The starting design is an 86-residue helical minibinder aimed at the flagellar protein FliJ from Hyphomonadaceae. All structures and binding outcomes described here come from computation, not experiment.

Target sequence: MAQKGPPLQKLVALKRQRAEQDLLSVQQELTALKTDLQRLEADLAALNGEAGGIESHILSYEHGYAQRQTFAIQACRAKIAEKEAEFVAAREALKRAFDSEQRLRRESGRP

Starting design: SNGVMERLKLKNPEEVLFFTVFLILYVERQRKKAAGDPEKTKKYDDILEELRKIEKFIEENGDKITDEQIKEFHEQFKELVKLLAQ

Modelled complex:
């Protein structure tokens, strides 16, 4: 039957759409960060090849090659952890917006 | 031998942390290559457990870490590197 007035229903739908867009944005950022991490890890692994043992890897670290890559990897992992927390928050925000929209639909017009 | 570890200078907690992370990344790669060998997998898991404890300790205690503790971590790294070189 009749739902609550069009302005309120439209506002709640727009808030849900915003929450969906925010979630997609965080997911895209996570994907980009994970791709960057994969490249950084591959670059570090390649510095001494498969034949290099721990001592040659430490030598590369001492000369600065591996230190720079290790810093970049740690920074990237930290950004991923931060974005994963944002993903959880964005998912919860979407759930709340969806629940609010569904509640309004039930109160305005029941199937 | 241990020549590279003797030359490696770790002056502050940040440098200890970065070297810890470097070793974790190395051991994780070795563990992956050793898939299907339970003895090597256990060795690498034991080493990773120790490295992650060091990492957590530094992250929790950064500005409180003493020069003596830094020396202790350096000695611990020497032992872990010996195990990794086997």
């Amino acid at each position: 039957m009749a739902q609550k007035g069009p302005p309120l229903q439209k506002l709640v739908a727009l808030k849900r759409q915003r929450a969906e867009q925010d979630l997609l944005s965080v997911q895209q950022e996570l994907t980009a960060l994970k791709t960057d991490l994969q490249r950084l890890e591959a670059d570090l692994a390649a510095l001494n090849g498969e034949a290099g043992g721990i001592e040659s890897h430490i030598l590369s670290y001492e000369h600065g090659y591996a230190q720079r890559q290790t810093f970049a990897i740690q920074a990237c992992r930290a950004k991923i952890a931060e974005k994963e927390a944002e993903f959880v928050a964005a998912r919860e925000a979407l759930k709340r917006a969806f629940d609010s929209e569904q509640r309004l639909r039930r109160e305005s017009g029941r199937p | 031998s241990n020549g590279v570890m003797e030359r490696l200078k770790l002056k502050n907690p940040e440098e200890v942390l970065f070297f810890t992370v470097f070793l974790i990344l190395y051991v994780e790669r070795q563990r992956k290559k050793a898939a299907g060998d339970p003895e090597k997998t256990k060795k690498y898991d034991d080493i990773l457990e120790e490295l992650r404890k060091i990492e957590k300790f530094i992250e929790e205690n950064g500005d409180k870490i003493t020069d003596e503790q830094i020396k202790e971590f350096h000695e611990q790294f020497k032992e872990l590197v010996k195990l990794l070189a086997q």

The binder's first helix lies along the target, with Phe18, Phe19, Val21, Phe22, Leu25 and Tyr26 facing a largely nonpolar surface that includes the target's Leu44, Ile54, Ile58, Tyr61, Thr70 and Phe71. The binder's N-terminal loop covers target residues from Glu55 to Glu62, and its Arg7 forms a salt bridge with Glu62. From the third helix, Val81 and Leu84 reach the target's Ile54.

Each mutant is compared with the parent sequence, meaning the best design so far. Swaps are always in the binder.

## Mutant 1: position 77

The swap is phenylalanine 77 to glutamine, at a third-helix site with no lasting target contact. It is predicted to be harmless. Gln77 also stays clear of the target, and the parent sequence is kept.

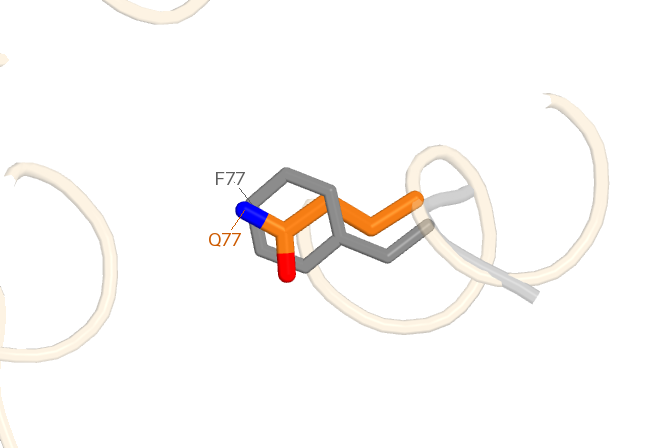
Phenylalanine 77 to glutamine, with the old side chain in gray and the new in orange; target residues, blue in these close-ups, are too distant to appear here. In every panel, a dashed line is a polar contact in that particular model; only those that persist from model to model count as bonds in the text.

## Mutant 2: positions 8, 15 and 21

This mutant combines leucine 8 to phenylalanine, glutamate 15 to leucine and valine 21 to glutamine. Leu8 rests on the target's Tyr61, Glu15 grazes that ring, and Val21 meets the target's Thr70. Predicted binding is weaker, and the swaps are dropped. No reliable bound arrangement emerges. Crowding near Tyr61 or a polar group at position 21 could be responsible.

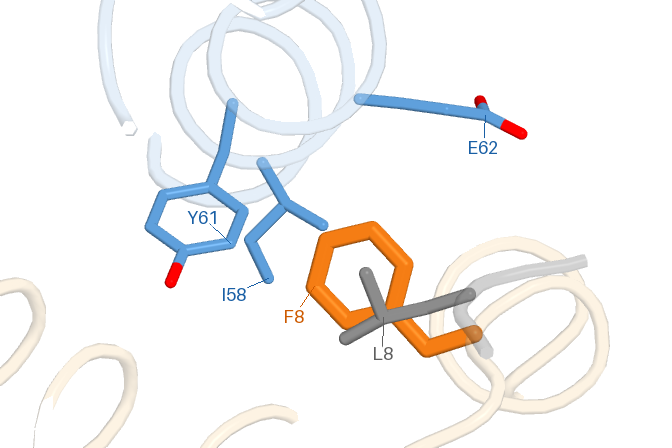
Leucine 8 to phenylalanine, beside the target's Ile58, Tyr61 and Glu62.

## Mutant 3: position 33

Lysine 33 to arginine alters a first-helix residue that only brushes the target's Glu50. Predicted binding is unchanged, so the parent sequence stays. Arg33 keeps both the positive charge and the marginal contact.

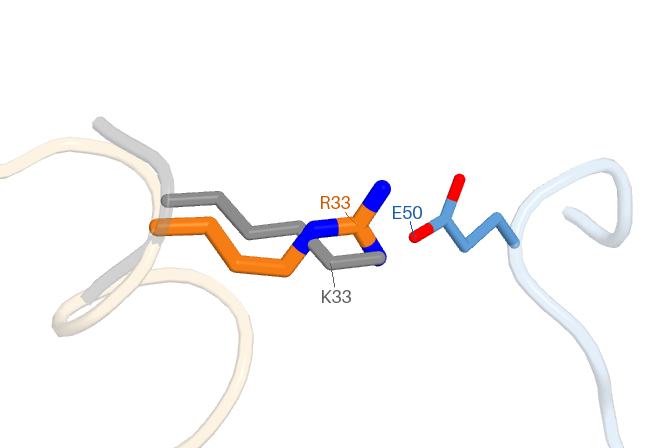
Lysine 33 to arginine, near the target's Glu50.

## Mutant 4: positions 26, 81 and 84

The swaps are tyrosine 26 to lysine, valine 81 to methionine and leucine 84 to isoleucine. All three original residues touch the target's Ile54. Tyr26 hydrogen-bonds to its backbone and also meets Gly53 and His57, while Val81 reaches Ile58.

The mutant is expected to be a much weaker binder and is discarded. Its position on the target is uncertain. Replacing a ring with a flexible, charged chain plausibly disrupts the cover over Ile54, though the other swaps may contribute.

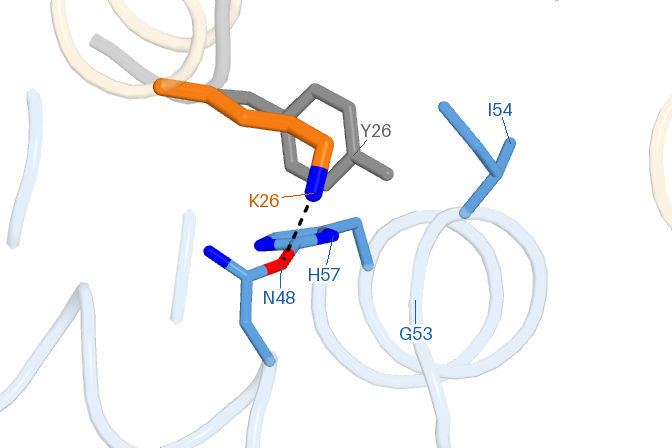
Tyrosine 26 to lysine, with the target's Asn48, Gly53, Ile54 and His57.

## Mutant 5: positions 23 and 28

Leucine 23 to histidine accompanies glutamate 28 to alanine in the first helix. Leu23 skims the target's Ile54, and Glu28 has no persistent partner on the target. This is a poorer predicted binder, and neither swap is kept. It cannot be placed confidently, and the sparse original contacts do not explain the loss.

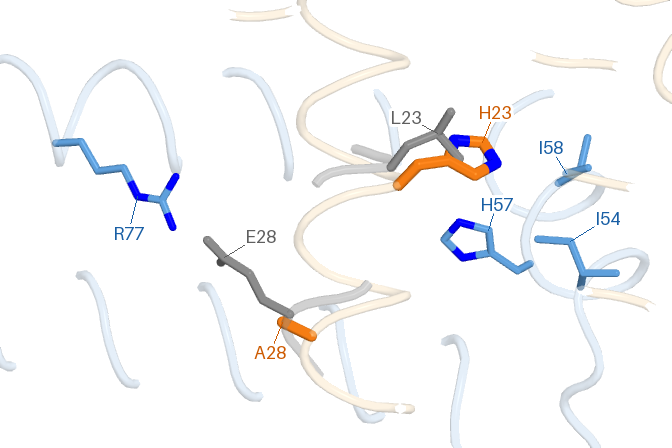
Leucine 23 to histidine and glutamate 28 to alanine, with the target's Ile54, His57, Ile58 and Arg77.

## Mutant 6: positions 15, 29 and 55

Here the swaps are glutamate 15 to serine, arginine 29 to aspartate and glutamate 55 to glutamine. Arg29 lies against the target's Ala45, while Glu15 and second-helix Glu55 graze its Tyr61 and Gln74, respectively.

The combination is expected to leave affinity about the same and is not adopted. Ser15 still grazes Tyr61, Asp29 skims Ala45 and Asn48, and Gln55 makes no regular contact. Charge at these peripheral sites seems to matter little.

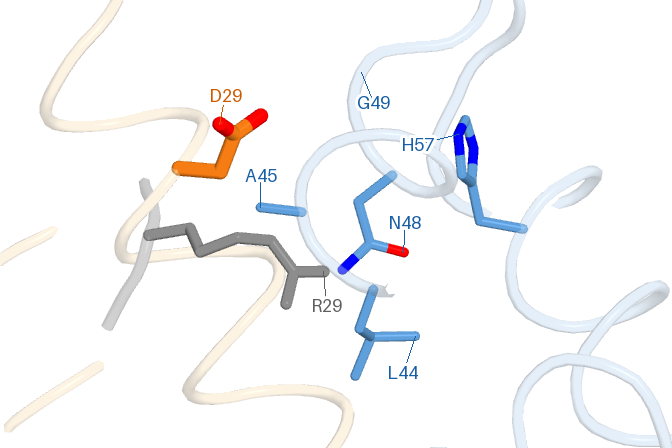
Arginine 29 to aspartate, near the target's Leu44, Ala45, Asn48, Gly49 and His57.

## Mutant 7: position 55

Glutamate 55 to serine shortens the binder side chain that brushes the target's Gln74. The swap is predicted to be neutral, and the parent sequence stands. Ser55 loses that faint contact, which apparently contributes little.

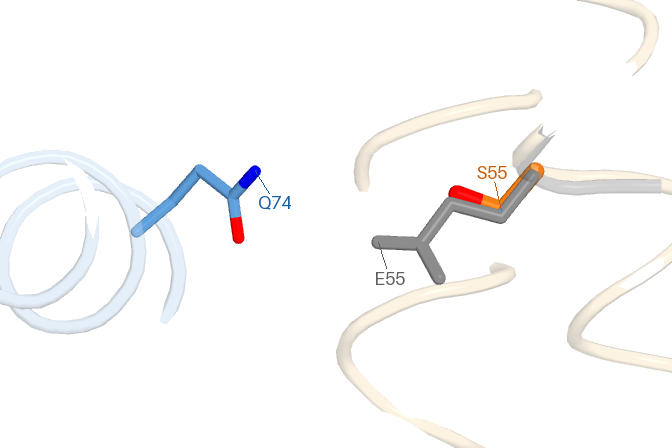
Glutamate 55 to serine, near the target's Gln74.

## Mutant 8: position 18

Phenylalanine 18 to leucine replaces a first-helix ring that sits against the target's Phe71. This is expected to enhance affinity greatly, and the mutant becomes the parent sequence. Leu18 retains Phe71 and adds the target's Tyr61, Gln67 and Thr70. The smaller, branched side chain probably settles among these residues more easily than a rigid ring.

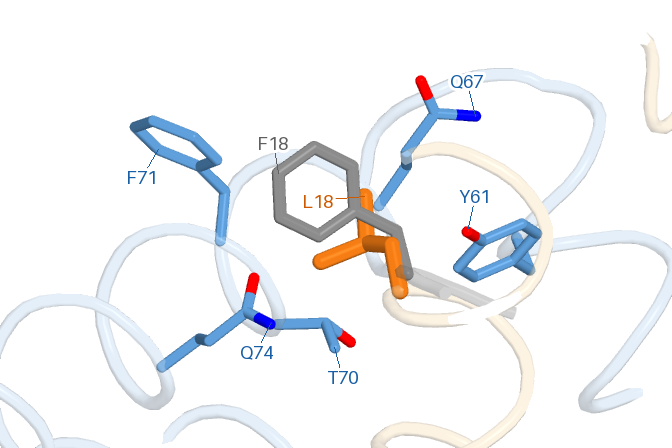
Phenylalanine 18 to leucine, among the target's Tyr61, Gln67, Thr70, Phe71 and Gln74.

## Mutant 9: positions 2, 22 and 26

Asparagine 2 to leucine joins phenylalanine 22 to tyrosine and tyrosine 26 to tryptophan. Asn2 lightly touches the target's Glu55. Phe22 now contacts the target's His57, Ile58, Tyr61 and Thr70, and Tyr26 lies on Ile54 and His57, bonding to the Ile54 backbone.

Together they are expected to reduce affinity and are set aside. Tyr22 hydrogen-bonds to the target's Asn48 and His57 backbone, and Trp26 to His57, while Leu2 has no stable contact. The gains may not repay the loss of the Ile54 backbone bond, of position 22's packing with Ile58 and Thr70, and of Leu18's contact with the target's Gln67.

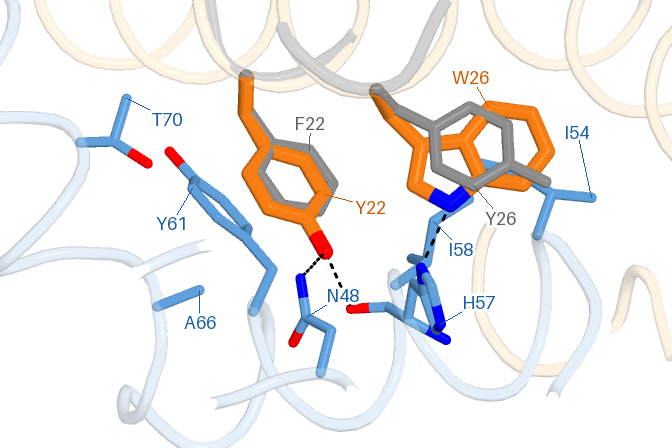
Phenylalanine 22 to tyrosine and tyrosine 26 to tryptophan, with target residues including Asn48, Ile54, His57 and Tyr61.

## Mutant 10: positions 22 and 26

Phenylalanine 22 to tyrosine and tyrosine 26 to tryptophan now appear by themselves, replacing the same rings around the target's His57. Predicted binding is weaker, so the parent sequence remains. The same hydrogen bonds form, and the Ile54 backbone bond and position 22's contacts with Ile58 and Thr70 again disappear. In this background, the bulkier pair seems to fit less well.

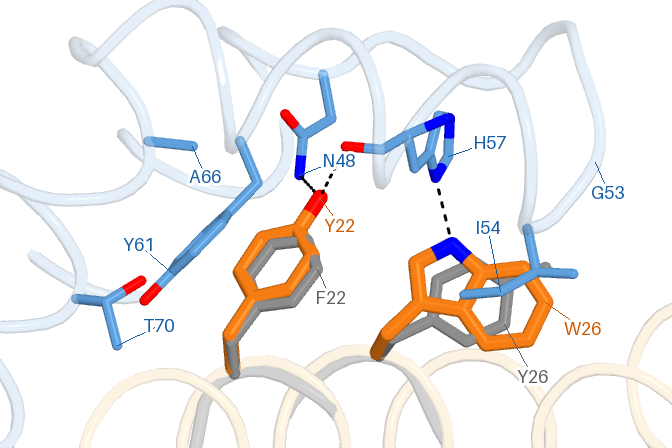
Phenylalanine 22 to tyrosine and tyrosine 26 to tryptophan, with nearby target residues including Gly53, Ile54, His57 and Tyr61.

## Mutant 11: position 4

Valine 4 to isoleucine enlarges a loop residue touching the target's Glu55, Ile58 and Leu59. No real change in affinity is predicted, and the swap is not retained. Ile4 loses Glu55 but keeps the nonpolar partners, which seem to accept either side chain.

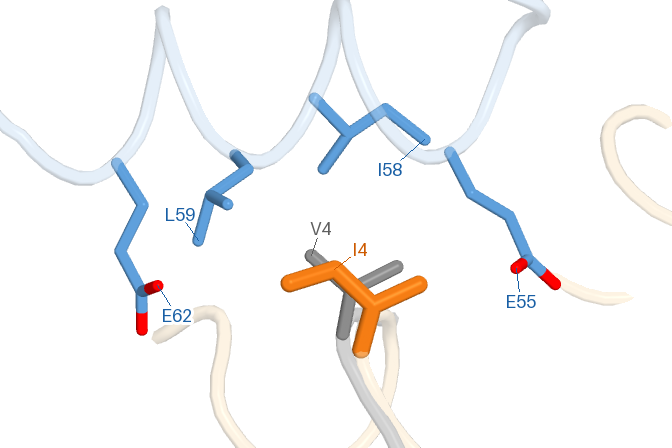
Valine 4 to isoleucine, against the target's Glu55, Ile58, Leu59 and Glu62.

## Mutant 12: positions 4 and 68

Valine 4 to isoleucine, at the same loop contact, is paired with glutamate 68 to lysine, a third-helix site off the interface. The pair is predicted to be harmless but does not replace the parent sequence. Ile4 again meets the target's Ile58 and Leu59, and the reversed charge at 68 finds no target partner.

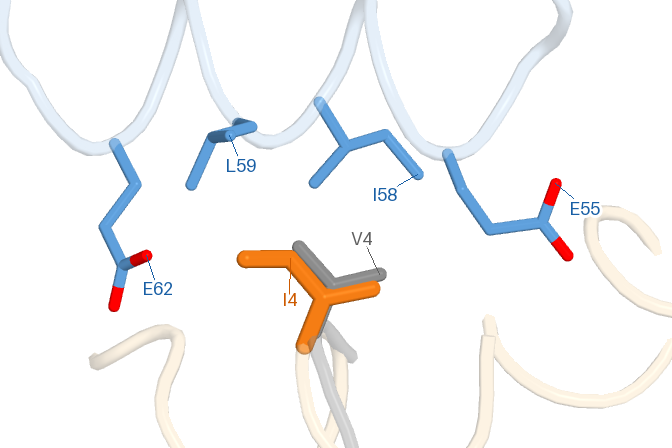
Valine 4 to isoleucine, beside the target's Glu55, Ile58, Leu59 and Glu62.

## Mutant 13: positions 4 and 21

Valine 4 to isoleucine, over the target's Ile58 and Leu59, comes with valine 21 to leucine, opposite its Thr70. The result is a better predicted binder, and both swaps enter the parent sequence.

Leu21 reaches the target's Gln74 as well as Thr70, and the binder's Leu18 trades Gln67 for Gln74. Since Ile4 alone makes no predicted difference, leucine's longer reach at 21 is the likely source of the gain.

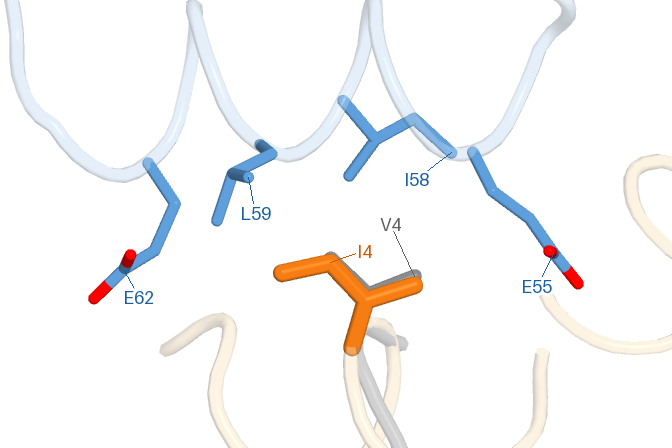
Valine 4 to isoleucine, with the target's Glu55, Ile58, Leu59 and Glu62.

## Mutant 14: positions 22, 26 and 29

Phenylalanine 22 to tyrosine and tyrosine 26 to tryptophan are combined with arginine 29 to glycine. The original rings flank the target's His57, and Arg29 leans on its Ala45. This mutant is expected to be a stronger binder and becomes the parent sequence.

Tyr22 contacts the target's Leu44, Asn48, Tyr61 and Ala66, hydrogen-bonding to Asn48 and the His57 backbone. Trp26 bonds to His57 and covers Ile54 and now Asn48, while Gly29 leaves the interface. Elsewhere, the binder's Ile4 and Leu8 gain the target's Glu62, and Leu18 regains Gln67.

Removing arginine may make room for tryptophan about a helical turn away. However, Ile4 and Leu21 are also new since Mutant 10, so glycine cannot take sole credit.

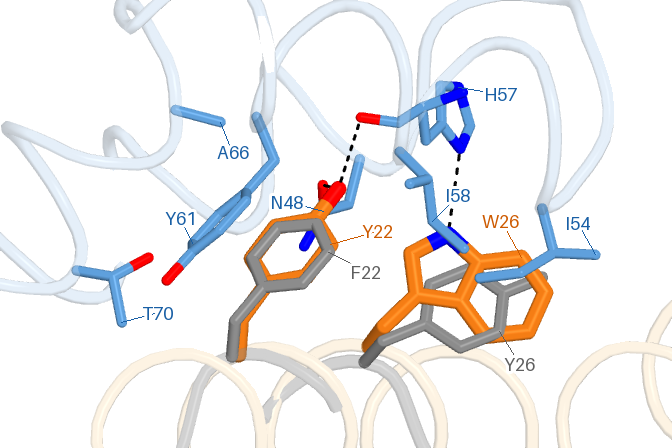
Phenylalanine 22 to tyrosine and tyrosine 26 to tryptophan, among target residues including Asn48, Ile54, His57 and Ala66.

## Mutant 15: positions 22 and 26

Tyrosine 22 to leucine and tryptophan 26 to tyrosine shrink the residues that pack and hydrogen-bond around the target's Asn48 and His57. The pair is predicted to be very harmful and is rejected. No dependable complex is obtained. Tyr26 is tolerated earlier alongside Phe22, so losing the ring and hydroxyl at 22 is the likelier cause, though it is not tested alone.

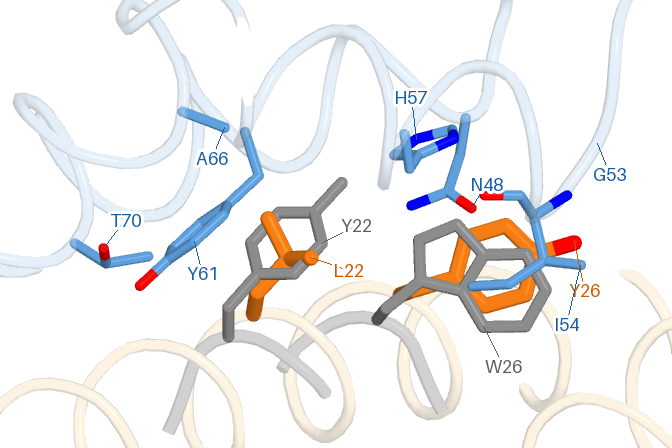
Tyrosine 22 to leucine and tryptophan 26 to tyrosine, with target residues including Asn48, Ile54, His57 and Tyr61.

## Mutant 16: position 2

Asparagine 2 to leucine changes a loop residue in glancing contact with the target's Glu55. Predicted binding stays level, and the parent sequence is kept. Leu2 is just as peripheral, apparently burying little surface.

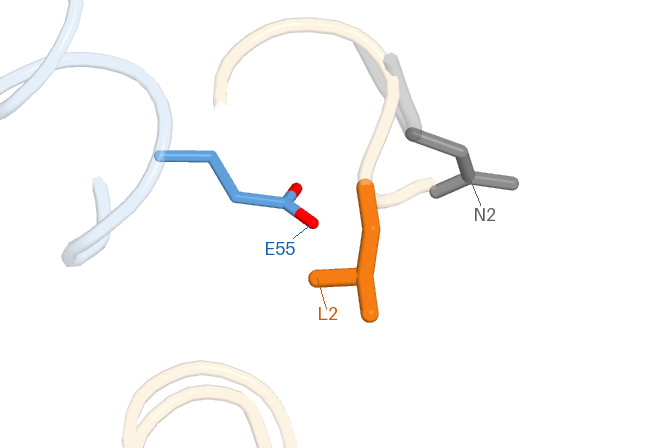
Asparagine 2 to leucine, near the target's Glu55.

## What the target wants

The best design is Mutant 14, carrying Ile4, Leu18, Leu21, Tyr22, Trp26 and Gly29. It is a far better predicted binder than the starting design, with a confidently modelled interface.

Final design: SNGIMERLKLKNPEEVLLFTLYLILWVEGQRKKAAGDPEKTKKYDDILEELRKIEKFIEENGDKITDEQIKEFHEQFKELVKLLAQ

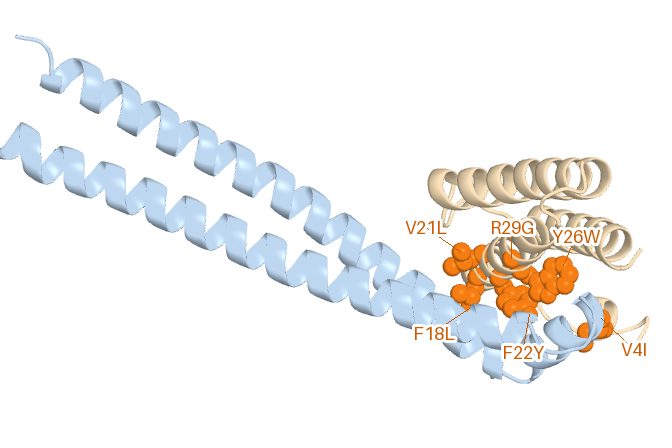
The final complex, with the target in pale blue, the binder in pale orange and side chains that differ from the start as orange spheres.

The predictions favor a mostly nonpolar first-helix face. Leucine suits binder position 18, beside the target's Thr70 and Phe71, and probably position 21, reaching Gln74. Positions 22 and 26 appear to need aromatic rings. Tyrosine and tryptophan add hydrogen bonds around the target's Asn48 and His57, but are favored only in the design that also has Ile4, Leu21 and Gly29.

Nonpolar side chains complete the modelled interface. The binder's Ile4, Met5, Leu8 and Phe19 cover the target's Ile58 and Tyr61, Leu25 meets its Leu44 and Ile73, and Val81 and Leu84 shield its Ile54.

The predictions argue against combinations that remove a ring at 22 or 26, or put polar residues at 21 or 23, although those swaps never appear singly. The substitutions tried at binder positions 2, 33, 55, 68 and 77 offer no predicted gain.